# Mutating a minibinder against a Ceratocystis serine-rich protein

The target is an extracellular serine-rich protein from the fungus Ceratocystis, and the sequence used here may be one domain of it. The binding site is a patch of strands and neighbouring loops, which a 67-residue helical minibinder meets mainly with its first helix.

Target sequence: MQFSLASCLMLMGAATSAMALSLPKNKPPTTIVVTLSDNGFQPNEFDARVGDSVEFRTSGGSGSVVESAFDVPCQLRHAGFSSGMFETNGAETSRVFIVPITNNKPLAFYNGATDRCNVGGHVGVINGMNNGEQSLSDFKSKALGFKGTVENPTITRGGDLKPPAPNPAKD

Starting binder: NSNVDTDSPEYQEFQRAIGMIYFRYRQSGGAISEEELRRQMREYAARYPDDIRAFLRENPDFAQYFQ

Structure prediction before any mutation:
Amino acid sequence: MQFSLASCLMLMGAATSAMALSLPKNKPPTTIVVTLSDNGFQPNEFDARVGDSVEFRTSGGSGSVVESAFDVPCQLRHAGFSSGMFETNGAETSRVFIVPITNNKPLAFYNGATDRCNVGGHVGVINGMNNGEQSLSDFKSKALGFKGTVENPTITRGGDLKPPAPNPAKD
Amino acid sequence: NSNVDTDSPEYQEFQRAIGMIYFRYRQSGGAISEEELRRQMREYAARYPDDIRAFLRENPDFAQYFQ
């Protein structure tokens, strides 16, 4: 007996569902769009669940998206995703980087292009804490204090770098 | 031993690989069937029996793809 996402009070809702059960809020898997620009990531902080995807787009200029550990900013995390450089040609993004969400743990990422991570603080957090360690504010503070060489891998891994889907779905 | 450190880089590589198989299925627009998804999942996981047990404890909804 398997419900894909217990969205259904599978049965006779009358008796069971009438017991004022507060069912967990079911959220179908979604694609979360994140735009990177000369002003950083937007959104730069959000929640996601296993099964969601994140689609990174540029809105002008070029950049990259690299997964970091929270305590080692501006560096590629072991087994982390990296997009390689991608850019806008004209008015529309020419490529997008899509990554799967495979767990609910906090995840940190940064723009690996010159001066974005350690000078601009162009970072983001998925499933972060509200404050303290593994928060956006703490990670950004650490990135701005980073003294080493920012890593900007050229290899695409952990996701797909491809043209955007034709005629994106309306919101 | 069968107790996997779920914070280890090795386990995290396993998680990502399973997540990528599922992601490609979702992105296929139906070109990858659920039967093919199950085949790919089983083929990969067979090489890492301790990791898949730990993964299914953390992600029980994925168990359906290993039936």
């Amino acid at each position: 007996m398997q419900f894909s996402l217990a969205s259904c009070l599978m049965l006779m809702g009358a008796a069971t569902s009438a017991m004022a059960l507060s069912l967990p809020k079911n959220k179908p898997p979604t694609t979360i769009v994140v735009t990177l620009s000369d002003n950083g990531f937007q959104p730069n902080e959000f929640d996601a669940r296993v099964g969601d995807s994140v689609e990174f787009r540029t809105s002008g200029g070029s950049g990259s998206v690299v997964e970091s550990a929270f305590d080692v900013p501006c560096q590629l995390r072991h087994a982390g995703f990296s997009s390689g450089m991608f850019e806008t040609n004209g008015a529309e993004t020419s490529r997008v980087f899509i990554v799967p969400i495979t767990n609910n743990k906090p995840l940190a990422f940064y723009n690996g292009a010159t001066d974005r991570c350690n000078v601009g603080g162009h970072v983001g957090v998925i499933n972060g804490m509200n404050n303290g360690e593994q928060s956006l504010s703490d990670f950004k503070s650490k990135a701005l204090g980073f003294k080493g060489t920012v890593e900007n891998p050229t290899i695409t891994r952990g996701g797909d770098l491809k043209p955007p889907a034709p005629n994106p779905a309306k919101d | 031993n069968s107790n996997v450190d779920t914070d280890s880089p090795e386990y995290q590589e396993f998680q990502r690989a399973i997540g990528m198989i599922y992601f490609r299925y979702r992105q296929s627009g139906g070109a990858i069937s659920e039967e093919e998804l199950r085949r790919q999942m089983r083929e990969y996981a067979a090489r890492y029996p301790d990791d898949i047990r730990a993964f299914l404890r953390e992600n029980p909804d994925f168990a359906q793809y290993f039936q």

At the start, helix 1 of the binder sets M20 against target P100 and G158, Y22 against target G51, and F23 against target I98, P100 and D160. Binder R26 rests on target P29 and hydrogen-bonds to the backbone of target G51. Elsewhere, binder F62 meets target V50, binder P9 meets target H78, and binder D7 forms a salt bridge with target K105.

All structures and binding outcomes here are computational estimates, and none has been measured. Each mutant is made from the best design so far, called the parent, and compared with it. Mutations always refer to the binder.

1. Q27L is predicted to diminish binding. The parent's glutamine, in helix 1, only grazes target S53, I98 and K162, and the mutant cannot be placed reliably on the target. Such light contacts do not explain the loss, and Q27 stays.

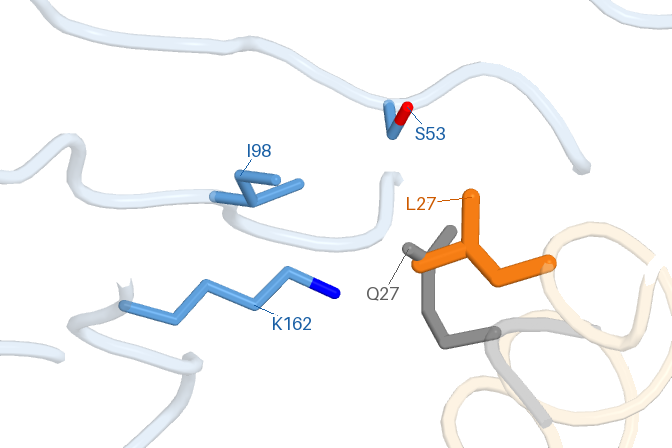
Q27L beside target S53, I98 and K162, with the old side chain gray, the new one orange and target residues blue. Only one of the repeated predictions is pictured each time, with dashes for its possible hydrogen bonds; the description keeps to bonds found in a majority of the models.

2. P9I+Q15N also diminishes predicted binding. In helix 1, P9 rests on target H78 while Q15 brushes target T102 and N103. The mutations remove a rigid ring and shorten an amide side chain, leaving no dependable binding position. Either could be responsible, and neither is kept.

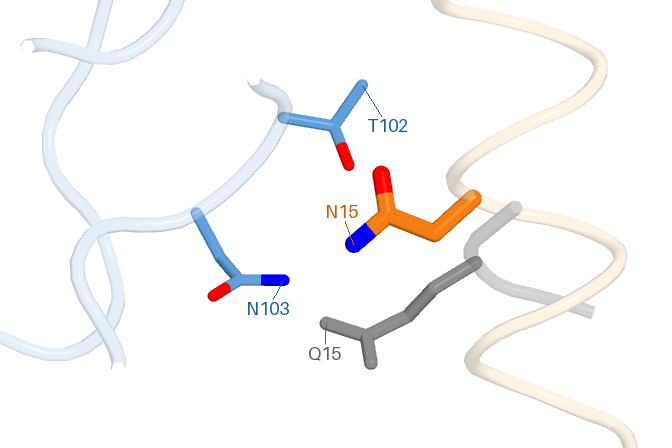
Q15N with target T102 and N103.

3. Q27I is predicted to leave binding about unchanged. Isoleucine leans on target D160 in place of glutamine's light contacts, while binder Y22 gains contact with target P29 and binder D61 with target N26. Since leucine fares worse here, hydrophobicity alone seems a poor guide to this position. The parent is retained.

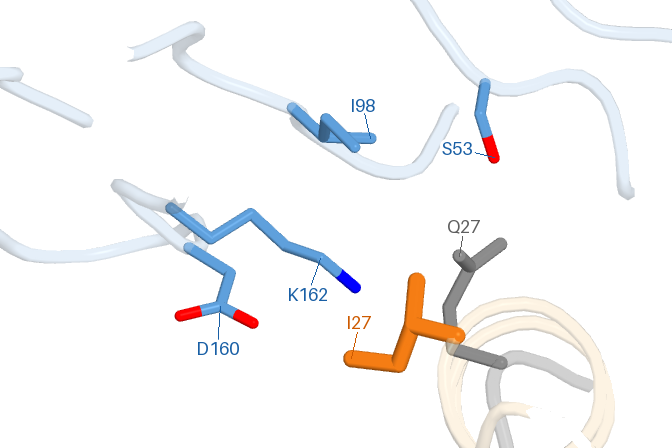
Q27I with target S53, I98, D160 and K162.

4. With Q15L+G19D, binding is predicted to diminish. Binder Q15 skims target T102 and N103, and G19, a helical turn along, skims target P100 and T102. The mutant has no clear placement and is dropped. Burying an aspartate's charge could be costly, but that cannot be separated from losing the amide at position 15.

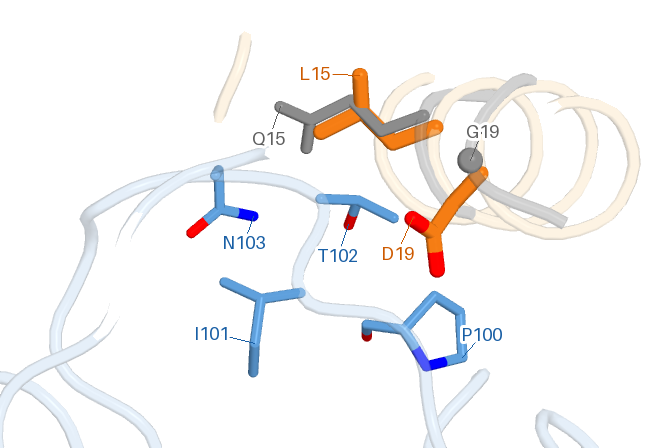
Q15L+G19D laid onto the parent's pose, with target P100, I101, T102 and N103.

5. D51Y+D61S is predicted to boost binding greatly. Neither aspartate has a steady target contact, nor does the new tyrosine in helix 3. The serine in helix 4, however, meets target N26 and hydrogen-bonds to the backbone of target K27. The binder shifts, bringing its R16 and M20 onto target T102 and its Y22 onto target P29. A small, neutral hydroxyl may suit this loop better than a carboxylate, though neither mutation is tested alone. The double mutant becomes the parent.

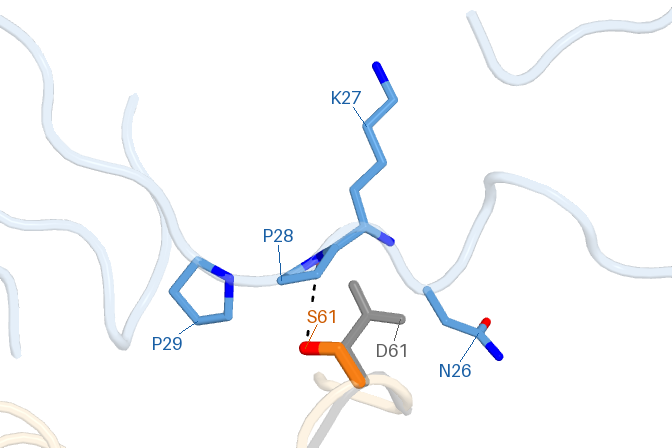
D61S with target N26, K27, P28 and P29, the old binder laid onto the new pose.

6. Q15E sharply diminishes predicted binding. The glutamine lightly touches target V50, T102 and N103, whereas the mutant finds no convincing pose. Glutamate has almost the same shape, so the likely problem is a charge beside residues that cannot neutralize it. Q15 remains.

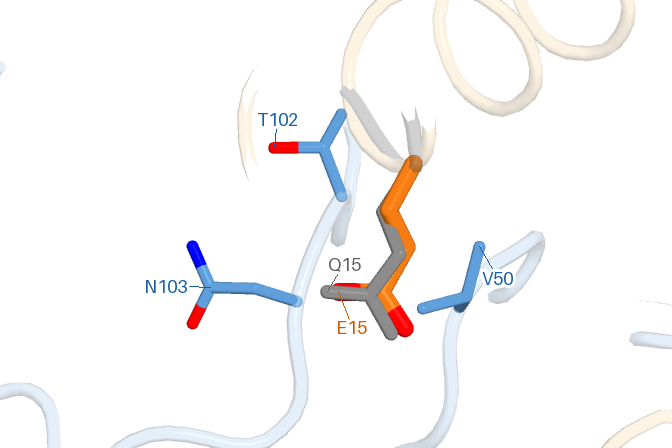
Q15E laid onto the parent's pose, with target V50, T102 and N103.

7. F62L is expected to diminish binding greatly. From helix 4, the phenylalanine covers target P29, V50 and G51; with leucine, the binder's placement becomes uncertain. A broad, flat ring probably spans this nonpolar patch better than a smaller, branched side chain, and the parent keeps it.

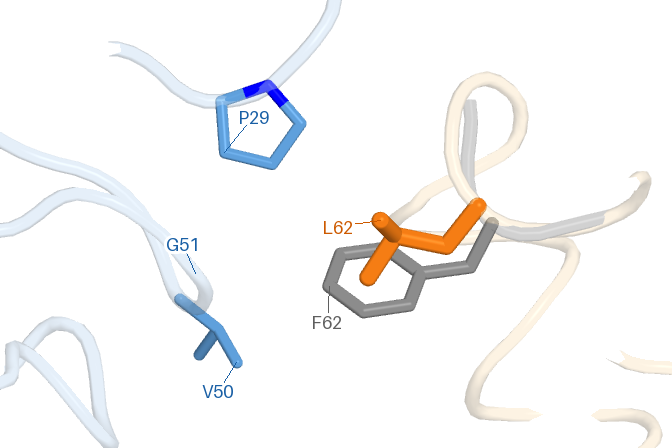
F62L laid onto the parent's pose, with target P29, V50 and G51.

8. M20L+Y22D strongly diminishes modelled binding. In helix 1, M20 lies against target P100 and T102, and Y22 against target P29 and G51. The mutant, which lacks a reliable pose, is discarded. Exchanging a ring for a short acid plausibly sacrifices packing, but the less flexible leucine may also contribute.

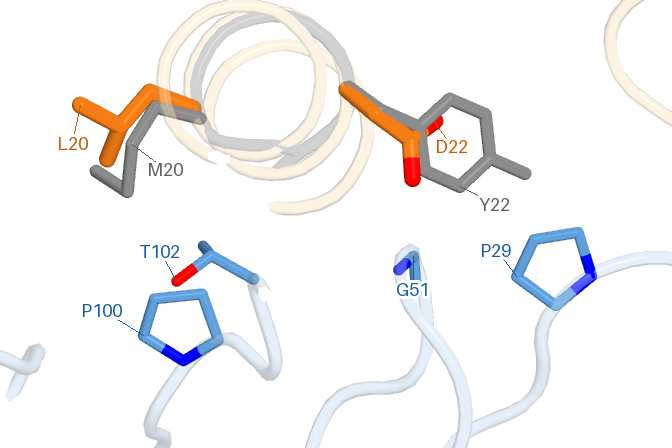
M20L+Y22D laid onto the parent's pose, with target P29, G51, P100 and T102.

9. Q12R is predicted to diminish binding severely. The helix 1 glutamine rests on target K105. In a shifted pose, arginine instead forms a salt bridge with target E67, hydrogen-bonds to the backbone of target A79, and presses against that residue and the like-charged target R77. Other contacts appear, including a salt bridge from binder R16 to target E67, but binder R16 and M20 lose target T102, and binder F23 loses target P100. The new salt bridges apparently cannot offset the lost packing and nearby repulsion, so Q12 stays.

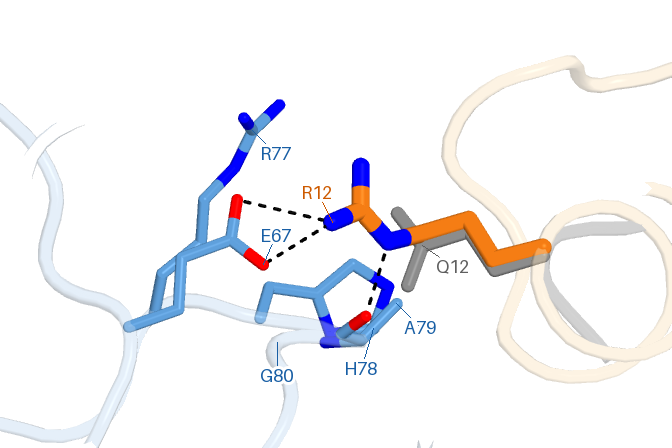
Q12R with target E67, R77, H78, A79 and G80, the old binder laid onto the new pose.

10. R16G gives a large predicted boost to binding. The arginine in helix 1 lies against target T102, which glycine scarcely reaches, so the contacts do not explain the gain. One possibility is that the long, charged side chain costs more to accommodate than its contact returns. R16G is carried forward.

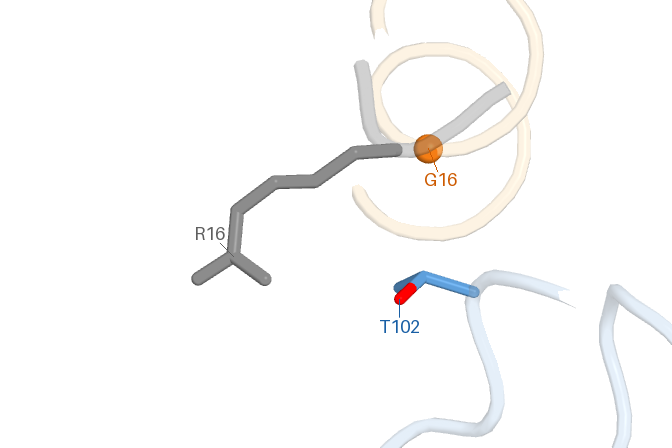
R16G with target T102.

11. F23Y+Q27Y leaves predicted binding much the same. Binder F23 contacts target S53, I98, V99, P100 and D160; tyrosine keeps the packing with I98 and P100 and hydrogen-bonds to D160 and the I98 backbone. Binder Q27 now rests on target I98 and hydrogen-bonds to target K162, while its replacement bonds to target T31 and lies against target S53, I98 and K162. The added hydrogen bonds may merely replace bonds to water, or the mutations may offset each other. The parent stands.

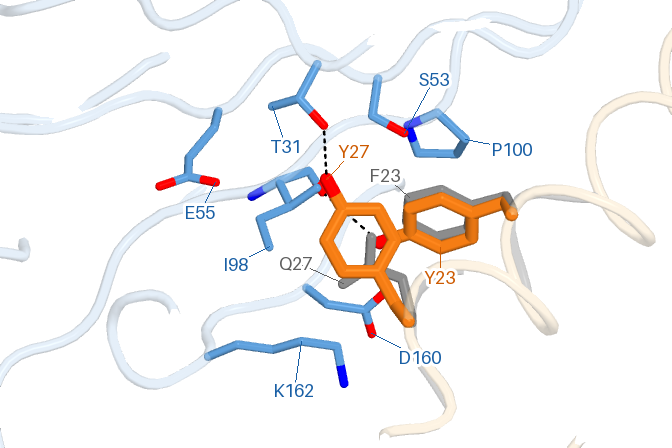
F23Y+Q27Y with target T31, S53, E55, I98, P100, D160 and K162.

12. Q15E+F62Y is computed to diminish binding greatly. Both original residues contact target V50, with F62 also covering target P29, and the mutant has no trustworthy pose. The earlier Q15E result suggests that glutamate could suffice for the loss, so this discarded pair says little about tyrosine.

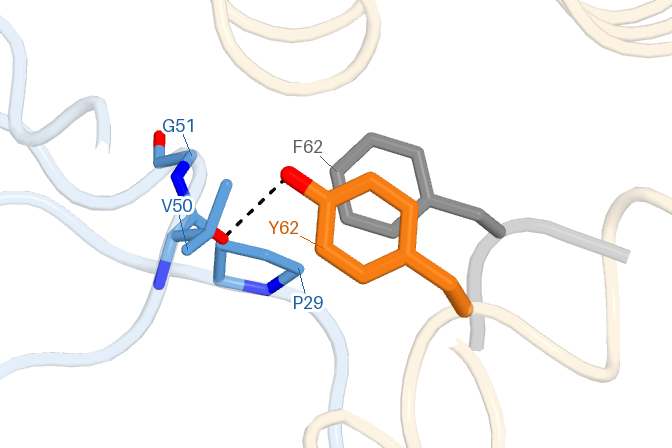
F62Y with target P29, V50 and G51.

13. For Q15R+E58D, predicted binding diminishes steeply. In the parent, Q15 sits against target V50, and E58 in helix 3 forms a salt bridge with target K25. The mutant cannot be positioned with confidence and is set aside. Arginine may suit the valine poorly, the shorter aspartate may struggle to reach the lysine, or both.

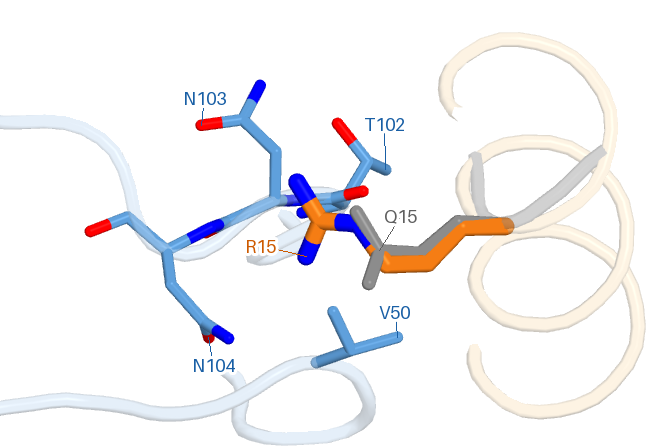
Q15R laid onto the parent's pose, with target V50, T102, N103 and N104.

14. G19A is predicted to boost binding. Glycine only grazes target V50, whereas alanine's methyl group settles against target T102. It probably fills a small gap and may also steady helix 1, since alanine favors helices more than glycine does. Although binder Y22 loses target G51 and binder P60 loses target N26, this mutant becomes the parent.

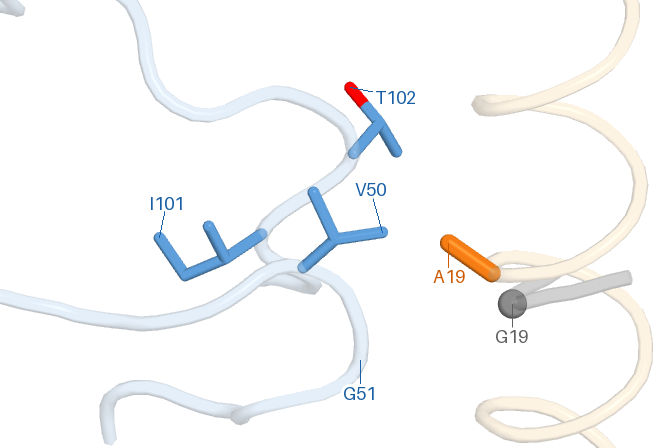
G19A with target V50, G51, I101 and T102.

15. A19M greatly diminishes predicted binding. Alanine fits against target T102, but methionine leaves the complex without a well-defined pose. The space seems to admit a methyl group and little more, so A19 is retained.

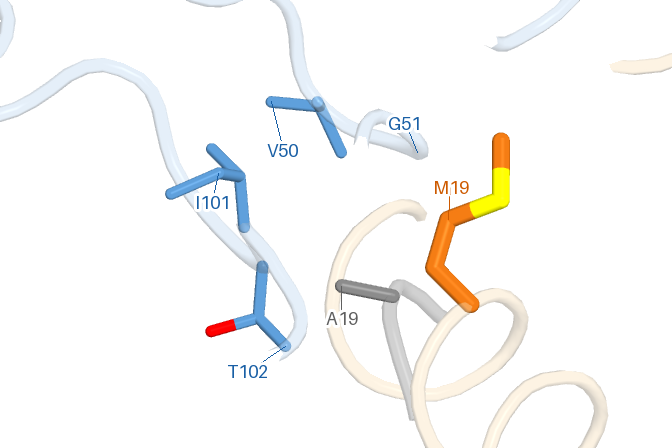
A19M with target V50, G51, I101 and T102.

16. F62Y on its own is predicted to diminish binding. Tyrosine still lies on target P29 and adds a hydrogen bond to the backbone of target V50, but gives up phenylalanine's packing with target V50 and G51. Accommodating the hydroxyl appears to cost more than the bond supplies. F62 stays.

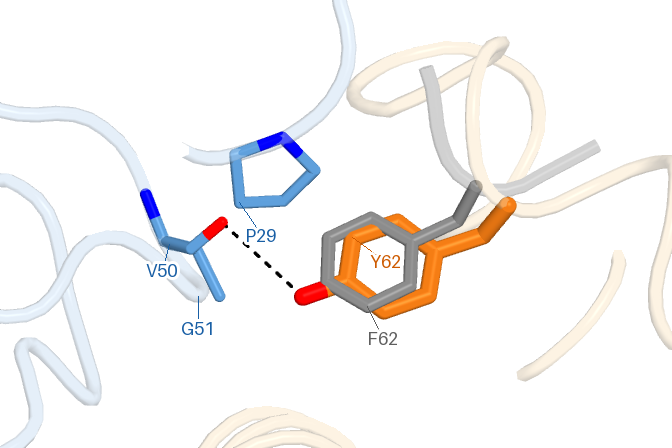
F62Y beside target P29, V50 and G51.

17. A19N+F62V diminishes computed binding by a wide margin. The parent's A19 meets target T102 and its F62 covers target P29, V50 and G51, while the mutant has no reliable placement. Crowding at position 19 and lost coverage at 62 both fit earlier results, but their shares are unknown. Neither mutation is kept.

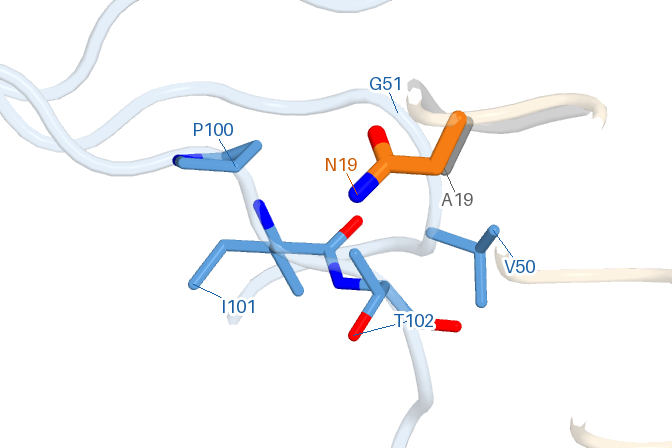
A19N laid onto the parent's pose, with target V50, G51, P100, I101 and T102.

The best design overall carries R16G+G19A+D51Y+D61S. It is predicted to bind far better than the starting binder, and its interface is modelled with confidence.

Final binder: NSNVDTDSPEYQEFQGAIAMIYFRYRQSGGAISEEELRRQMREYAARYPDYIRAFLRENPSFAQYFQ

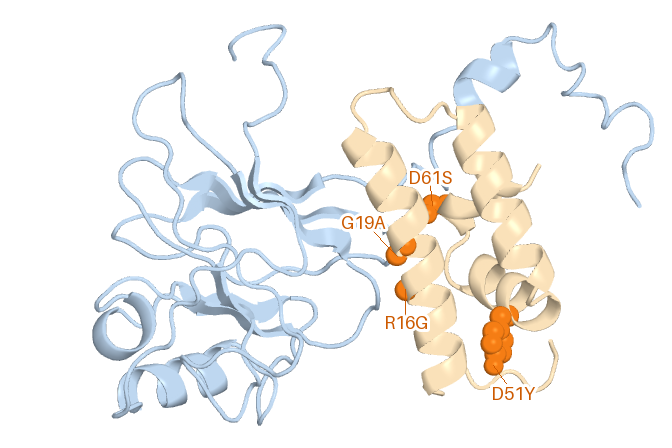
The whole final complex, with the target pale blue, the binder pale orange and side chains that differ from the start as orange spheres.

Against this target, the predictions favor a helix laid closely along the target's I98 to T102 segment. Binder F23 supplies an aromatic ring over target I98, V99, P100 and D160, and binder M20 a flexible nonpolar chain over target P100 and T102. Near T102, small binder residues are preferred: glycine over arginine at 16, and alanine over both glycine and methionine at 19.

The target's P29, V50 and G51 patch is met by aromatic rings, with binder Y22 on P29, F55 on V50 and F62 across all three. Polar side chains complete the modelled interface: binder R26 hydrogen-bonds to target T31 and the P29 backbone, binder Q27 bonds to target K162, and neutral binder Q15 rests on target V50. Tyrosine at binder position 51 and serine at 61 are favored as a pair, although neither is among the final design's main contacts.

In the binder, the predictions argue against glutamate at 15, arginine at 12, bulk at 19, leucine at 27, and leucine or tyrosine at 62. They also discourage giving up close packing for an extra hydrogen bond or salt bridge.